# Edits to an antibody Fv against a Polaribacter PrcB C-terminal domain-containing protein

The target was a PrcB C-terminal domain-containing protein from Polaribacter.

Target sequence: MKTIIIFIFSIALLGCPKNVEGSFTNISKGNLFGNGSEGFIKENIVISSKSEWLLFLTKVDATNKVSKKFKKSINFSKETIVVAVDKVRNTGGFSIEIIEVLIEKNRLLIKVKSTAPKTFDMVTMAVMQPYHIIKIKNTNKKIKFLEQ

Starting Fv, numbered sequentially along each chain: VH: QVQLTESGPGLVAPSQSLSITCTVSGFSLTSYRVHWVRQPPGKGLEWLVVILIDDRTYYNSALKSRLSISKDNSKSQVFLKMNSLQTDDTAMYYCARNPYMDYWGQGTTLTVSS VL: DIELTQSPATLSVTPGDSVSLSCRASQSINRILHWYQQKSHESPRLLIKYASTRESGIPSRFSGSGSGTDFTLSINSVETEDFGMYFCQQGQTSLPTFGGGTKLEIK

Computed backbone of the complex, before any changes:
Amino acid sequence: MKTIIIFIFSIALLGCPKNVEGSFTNISKGNLFGNGSEGFIKENIVISSKSEWLLFLTKVDATNKVSKKFKKSINFSKETIVVAVDKVRNTGGFSIEIIEVLIEKNRLLIKVKSTAPKTFDMVTMAVMQPYHIIKIKNTNKKIKFLEQ
Amino acid sequence: QVQLTESGPGLVAPSQSLSITCTVSGFSLTSYRVHWVRQPPGKGLEWLVVILIDDRTYYNSALKSRLSISKDNSKSQVFLKMNSLQTDDTAMYYCARNPYMDYWGQGTTLTVSS
Amino acid sequence: DIELTQSPATLSVTPGDSVSLSCRASQSINRILHWYQQKSHESPRLLIKYASTRESGIPSRFSGSGSGTDFTLSINSVETEDFGMYFCQQGQTSLPTFGGGTKLEIK
Repeated sequence: MKTIIIFIFSIALLGCPKNVEGSFTNISKGNLFGNGSEGFIKENIVISSKSEWLLFLTKVDATNKVSKKFKKSINFSKETIVVAVDKVRNTGGFSIEIIEVLIEKNRLLIKVKSTAPKTFDMVTMAVMQPYHIIKIKNTNKKIKFLEQ
Repeated sequence: QVQLTESGPGLVAPSQSLSITCTVSGFSLTSYRVHWVRQPPGKGLEWLVVILIDDRTYYNSALKSRLSISKDNSKSQVFLKMNSLQTDDTAMYYCARNPYMDYWGQGTTLTVSS
Repeated sequence: DIELTQSPATLSVTPGDSVSLSCRASQSINRILHWYQQKSHESPRLLIKYASTRESGIPSRFSGSGSGTDFTLSINSVETEDFGMYFCQQGQTSLPTFGGGTKLEIK
């Protein structure tokens, strides 16, 4: 028993997986109400500077003042913002979520999951556009998005 | 150019069924949802049902056992059926598009009388 | 179901007056509230969507405000063509509902 546990632990230390789970902090996850008048398409956005962040805030607040809910304490010397924006949806019940950040040898892989309502789910009867905003530590690796 | 037009039977006896048709032009039923809304004489608006572009349907909870909605995208028509009519179903019946109903039909009157 | 309570039921005014019509929701509906005008013998007409966004072609004397449970339609300097019924409608849930309406009539 104890020898098998030590062996499993030793293998884990010596044979570390090529992928390492990275941490990220949620800034905001929600919906932009309306017909997509802010001008976002389905896209993923990397924001690496205060000037880019301020431009993004102006755009996201064009018809919805959603940035009031954001955690605005961002240090761009150490931190990068990542945004996932879904397409404009005809109802509520859709979401988009950054679910995982993986540190790979040559890249940072960011997994993005889209969820649709089930046939009988009760949903908001509004046109809306889901989004998710996170912050991560700065990286020199290329950022790649994987849609799930 | 956007237009919705309701057509129905006008007068129906109690316990019978209503069938009314909304014919649309200037837009596609693959791009816009259609609602049915009624208004009893001298009263307010009552939402009945919606059919979405992906065929999901949602019904007024008090009336859902008597209501059905369907559509034919190729004919640009939405169909409302209501069973077991009573005199208090007497109303103007409208179809309207979008969740914020930007276009409405002129309405068709249903009178339920013996 | 979400109940919308409109007040007052009737508002008697002289052309040129400025008025406010109230719509109160039984629970939060965020900003997902729409306002309609219905003149005698006509279909409803969309005025305001998402609480405050004026529909194209609607005069600037119409404005909307509010969020959560309390919403207001304002008409600055009422004109004779503004008399009629006003309805609010929520879309926060899968089951949209209308308020009971406010009648705007000449004094």

All structures and binding outcomes described here were computed rather than measured.

## Light-chain Ile32Leu

The first mutant carried Ile32Leu in light-chain CDR-L1. The starting design, which served as the template, could not be placed reliably on the target, so the isoleucine had no assignable contacts. In predicted binding, the mutant matched the template. Exchanging one aliphatic isomer for another left the placement uncertain, and the edit was not kept.

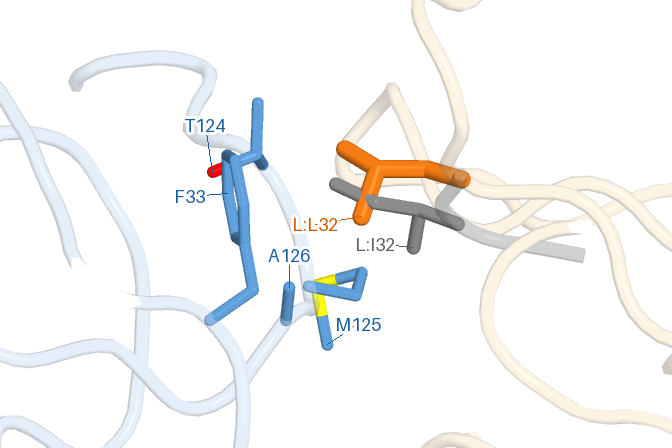
Light-chain Ile32Leu, with the old side chain in gray, the new one in orange and target Phe33, Thr124, Met125 and Ala126 in blue. Each close-up shows one of several predicted models, with close polar atoms joined by dashes; the text goes by what most predictions agree on, which may be fewer bonds.

## Heavy-chain Ile53Gln

Heavy-chain Ile53 in CDR-H2, likewise without known partners, was replaced by polar glutamine. When this edit was introduced, the prediction was essentially no change in binding. No dependable binding mode emerged, and isoleucine was retained.

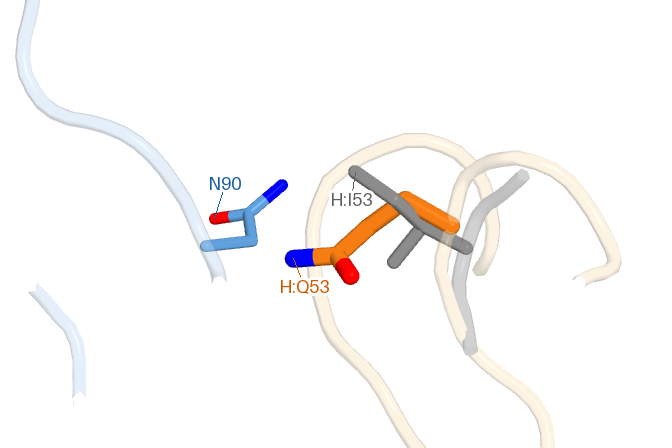
Heavy-chain Ile53Gln with target Asn90.

## Light-chain Pro96Ala

Light-chain Pro96Ala removed a backbone-constraining ring from CDR-L3, at a position whose contacts were also undefined. With this edit, the modelled association seemed to stay level. The complex remained too uncertain to interpret, and the template kept its proline.

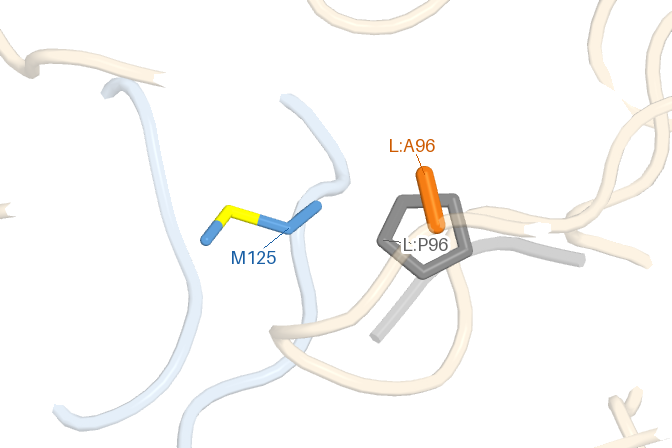
Light-chain Pro96Ala with target Met125.

## Light-chain Tyr50Leu

In CDR-L2, light-chain Tyr50, which had no assignable partners, became the smaller, aliphatic leucine. The mutant far outperformed the template in predicted binding and replaced it. The Fv now took up a defined position, with light-chain Leu50 resting against target Phe33 and Gly34. Leucine plausibly covered this aromatic ring and the neighbouring glycine without the bulk that tyrosine brought to the site.

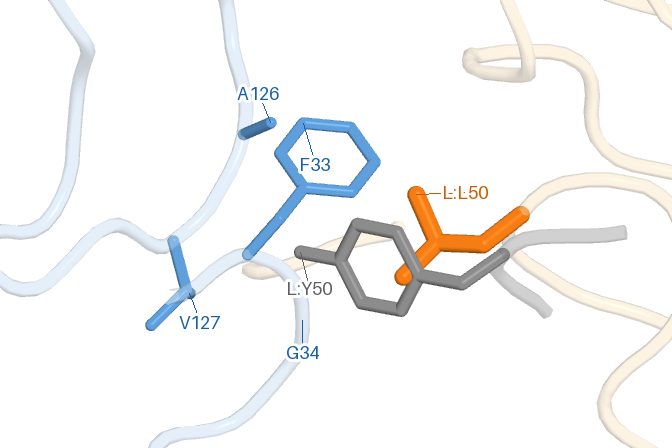
Light-chain Tyr50Leu with target Phe33, Gly34, Ala126 and Val127.

## Heavy-chain Arg33His and light-chain Arg31Gln

This mutant combined heavy-chain Arg33His in CDR-H1 with light-chain Arg31Gln in CDR-L1. The heavy-chain arginine had hydrogen-bonded to the backbone of target Asn90 and Met125 and lain against the latter. The light-chain arginine had leaned on target Phe33 and hydrogen-bonded to target Asn64. When both edits were introduced, the predicted result was a large improvement, and the mutant became the template.

Heavy-chain His33 kept the backbone bond to target Asn90 and packed against that residue and Thr91, whereas light-chain Gln31 made no persistent contact. Elsewhere, heavy-chain Tyr58 moved from target Met125 to Met122, and light-chain Ser94 settled against target Val123 and Met125. Heavy-chain Leu52 left target Met125, and light-chain Ile32 left target Ala126. Removing a long, charged side chain may have let this largely hydrophobic target loop seat better, although this mutant alone could not separate the two edits.

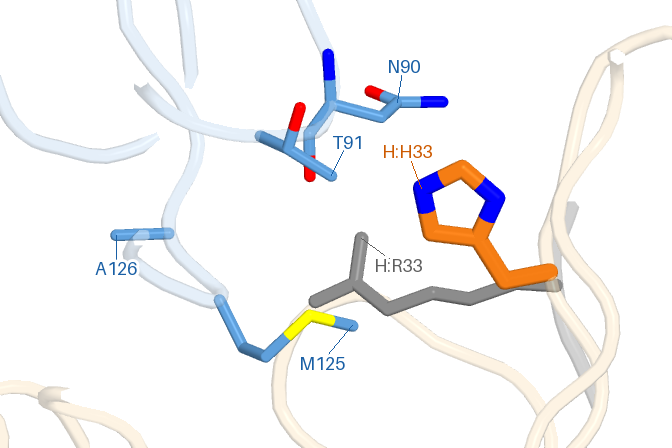
Heavy-chain Arg33His with target Asn90, Thr91, Met125 and Ala126.

## Heavy-chain Ile53Gln, revisited

Heavy-chain Ile53Gln was repeated on the new template, in which the isoleucine had no consistent partner. With the edit, the predicted association seemed to hold. The glutamine only grazed target Asn90, while target Thr91 gained a hydrogen bond from heavy-chain Arg56 and lost its packing with heavy-chain His33. The position was probably too peripheral to matter much, and the edit was dropped.

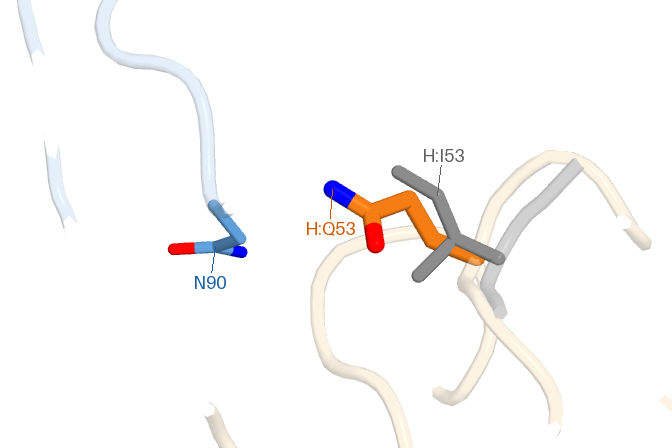
Heavy-chain Ile53Gln shown with target Asn90.

## Light-chain Gln31Arg

Light-chain Gln31, which lacked a stable contact, was returned to arginine. This mutant roughly equalled the template in computed binding, and glutamine stayed. The arginine recovered its hydrogen bond to target Asn64 to no evident benefit, perhaps because water competed for the same groups. Since the reversal cost nothing apparent, the earlier gain from the paired edits was attributable mainly to heavy-chain Arg33His.

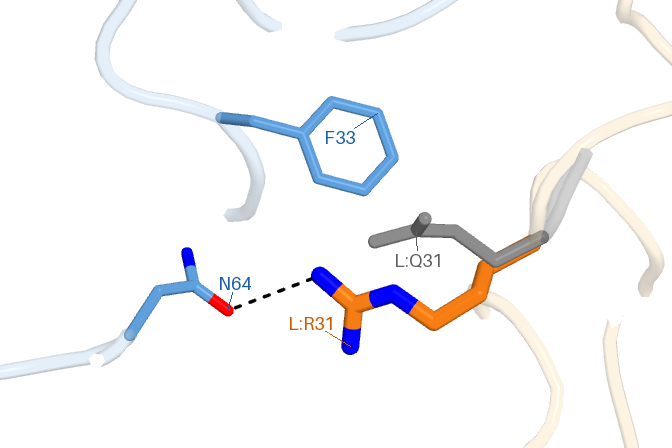
Light-chain Gln31Arg with target Phe33 and Asn64.

## Light-chain Leu95Phe

Light-chain Leu95 in CDR-L3, which lay against target Met122, was enlarged to phenylalanine. Once the ring was introduced, the prediction was impaired binding, so leucine was retained. The phenylalanine still met target Met122, now joined by light-chain Thr93. However, heavy-chain Tyr58 shifted from target Met122 to Val123 and Met125, and light-chain Ser94 lost its packing against those two residues. The larger, stiffer side chain may have disturbed the fit between CDR-L3 and the target loop.

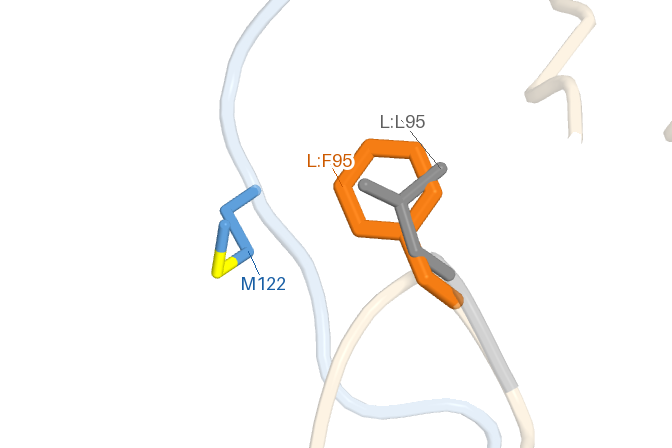
Light-chain Leu95Phe with target Met122.

## Heavy-chain Tyr100Thr

Heavy-chain Tyr100Thr altered a CDR-H3 residue that had hydrogen-bonded to the backbone of target Gly34 and Val127 and packed against target Ala126 and Val127. With this edit, the modelled association seemed to deteriorate sharply, and the mutant was set aside.

Threonine made no lasting contact, and light-chain Leu50 lost touch with target Gly34. Target Met125 exchanged light-chain Ser94 for light-chain Pro96 and heavy-chain Leu52 and Tyr58, the last of which left target Met122. Although threonine also carried a hydroxyl, it was presumably too short to bridge the two target segments that tyrosine had joined.

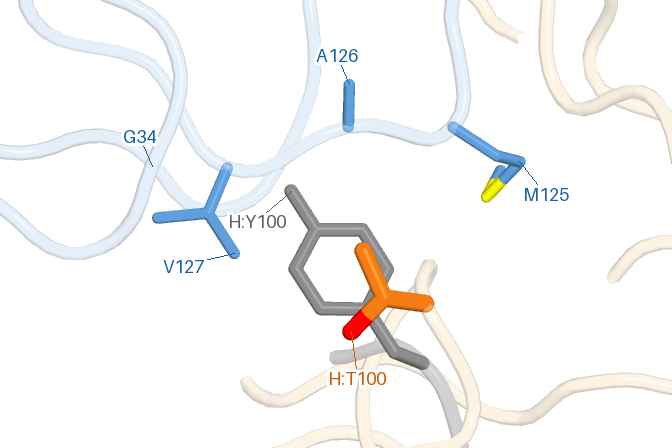
Heavy-chain Tyr100Thr with target Gly34, Met125, Ala126 and Val127.

## Heavy-chain His33Asn and light-chain Ser94Leu

Heavy-chain His33Asn was paired with light-chain Ser94Leu in CDR-L3. The histidine had bonded to the backbone of target Asn90 and rested against Asn90 and Thr91. The serine had hydrogen-bonded to the backbone of target Val123 through both its own backbone and its side chain, while touching target Val123 and Met125.

The mutant fell far below the template in predicted binding, and neither edit was kept. It could no longer be positioned reliably on the target. Leucine lacked the serine hydroxyl and may have crowded a close backbone pairing, but the loss of the histidine ring could also have been responsible.

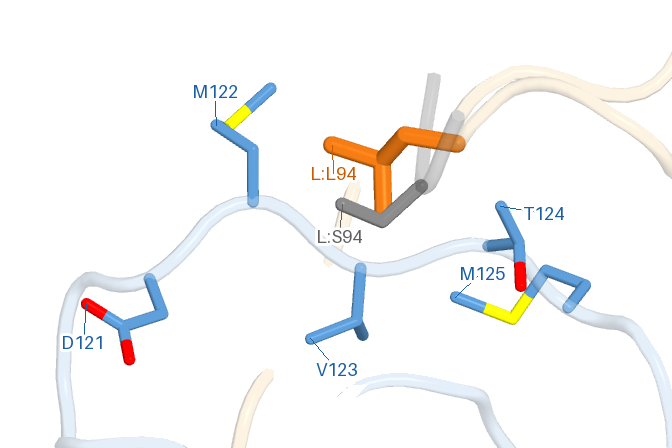
Light-chain Ser94Leu with target Asp121, Met122, Val123, Thr124 and Met125.

## Heavy-chain His33Met

Heavy-chain His33, with its backbone bond to target Asn90 and its packing against Asn90 and Thr91, was next changed to methionine. When this edit was made, the predicted verdict was improvement, and it was carried into the template.

Methionine gave up the hydrogen bond and lay against target Asn90 and Met125. Heavy-chain Arg56 gained contact with target Pro117, heavy-chain Pro99 moved from target Val127 to Met125 and Ala126, and light-chain Ser94 released target Met125. From arginine through histidine to methionine, predicted binding rose as hydrogen bonds were lost, suggesting that an uncharged, well-fitting side chain mattered more here than polar bonding.

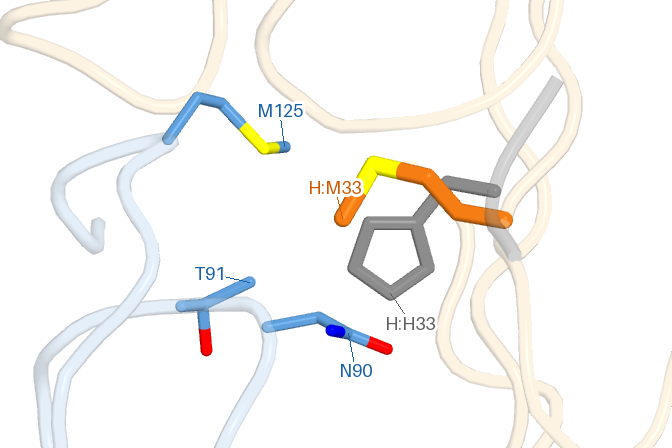
Heavy-chain His33Met with target Asn90, Thr91 and Met125.

## Heavy-chain Ser31Tyr

Heavy-chain Ser31 in CDR-H1, which only brushed target Asn90, was replaced by tyrosine. With this edit, the computed association appeared unchanged. The much larger side chain made the same glancing contact and apparently found no further surface to cover. Serine was retained.

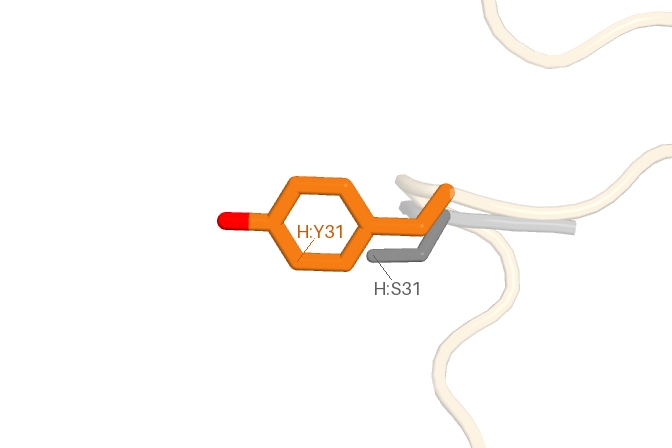
Heavy-chain Ser31Tyr, with no target residue near enough to be drawn.

## Light-chain Leu50Tyr

Light-chain Leu50, seated against target Phe33 and Gly34, was reverted to tyrosine. The mutant underperformed the template in predicted binding, and leucine stayed.

The tyrosine packed against target Gly34 and Ala126 and hydrogen-bonded to the backbone of target Val127, but missed Phe33. Heavy-chain Tyr100 meanwhile lost its bonds to the target backbone and its contact with target Ala126. New packing by heavy-chain Leu52 and Pro99 and light-chain Ile32 evidently did not compensate. The two tyrosines seemed to compete for the same site, which could also explain the earlier benefit of leucine.

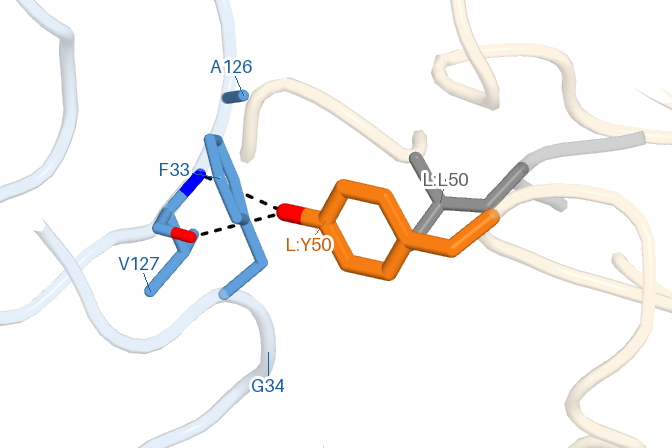
Light-chain Leu50Tyr with target Phe33, Gly34, Ala126 and Val127.

## Heavy-chain Tyr100Arg

Heavy-chain Tyr100, still linking the backbone of target Gly34 and Val127 and covering Ala126 and Val127, was changed to arginine. When this edit was introduced, the prediction was severe impairment, and it was not adopted.

Arginine merely skimmed target Asn35 and Val127. Light-chain Gln31 and Leu50 lost target Phe33 and Gly34, respectively, and heavy-chain Arg56 lost target Pro117, although heavy-chain Pro99 and light-chain Ile32 gained packing. Neither a short polar side chain nor a long charged one had replaced tyrosine, suggesting that the site favored a rigid ring with a well-placed hydrogen-bonding group.

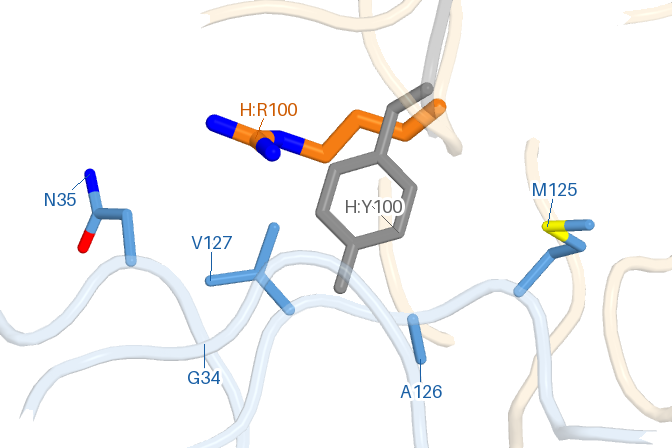
Heavy-chain Tyr100Arg with target Gly34, Asn35, Met125, Ala126 and Val127.

## The resulting design and the target's preferences

The best design was the mutant produced by heavy-chain His33Met. It differed from the start by heavy-chain Arg33Met and light-chain Arg31Gln and Tyr50Leu, and was predicted to bind far better, through a confidently modelled interface.

Final sequence: VH: QVQLTESGPGLVAPSQSLSITCTVSGFSLTSYMVHWVRQPPGKGLEWLVVILIDDRTYYNSALKSRLSISKDNSKSQVFLKMNSLQTDDTAMYYCARNPYMDYWGQGTTLTVSS VL: DIELTQSPATLSVTPGDSVSLSCRASQSINQILHWYQQKSHESPRLLIKLASTRESGIPSRFSGSGSGTDFTLSINSVETEDFGMYFCQQGQTSLPTFGGGTKLEIK

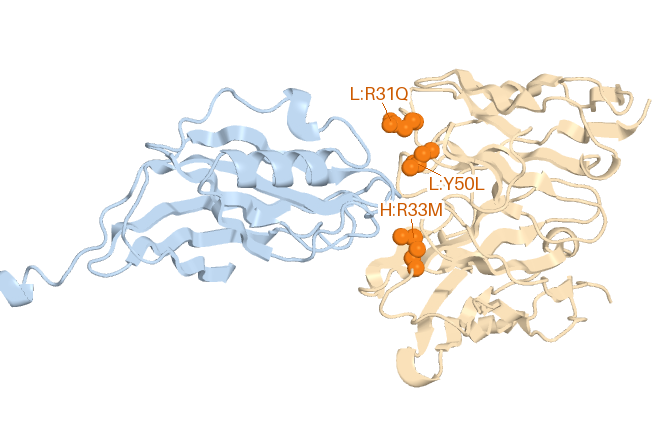
The whole final complex, with the target in pale blue, the binder in pale orange and the side chains that differ from the start as orange spheres.

The predictions favored a binder that gripped the target loop from Asp121 to Val127 by its backbone while covering its nonpolar side chains. Tyrosine was strongly preferred at heavy-chain position 100, where it tied this loop to target Gly34. Light-chain Gly91 and Ser94 bonded to the backbone of target Met125 and Val123, light-chain Gln92 to target Thr124, and heavy-chain Tyr58 to the backbone of target Asp121, although none of these was edited alone.

Around these bonds, the predictions favored medium-sized nonpolar side chains: heavy-chain Met33 against target Asn90 and Met125, light-chain Leu50 against target Phe33 and Gly34, and light-chain Leu95 against target Met122. They disfavored arginine at heavy-chain position 33, the aromatic replacements tried for either leucine, threonine or arginine at heavy-chain position 100, and heavy-chain Asn33 combined with light-chain Leu94. The edits at heavy-chain positions 31 and 53 and light-chain position 31 made little predicted difference.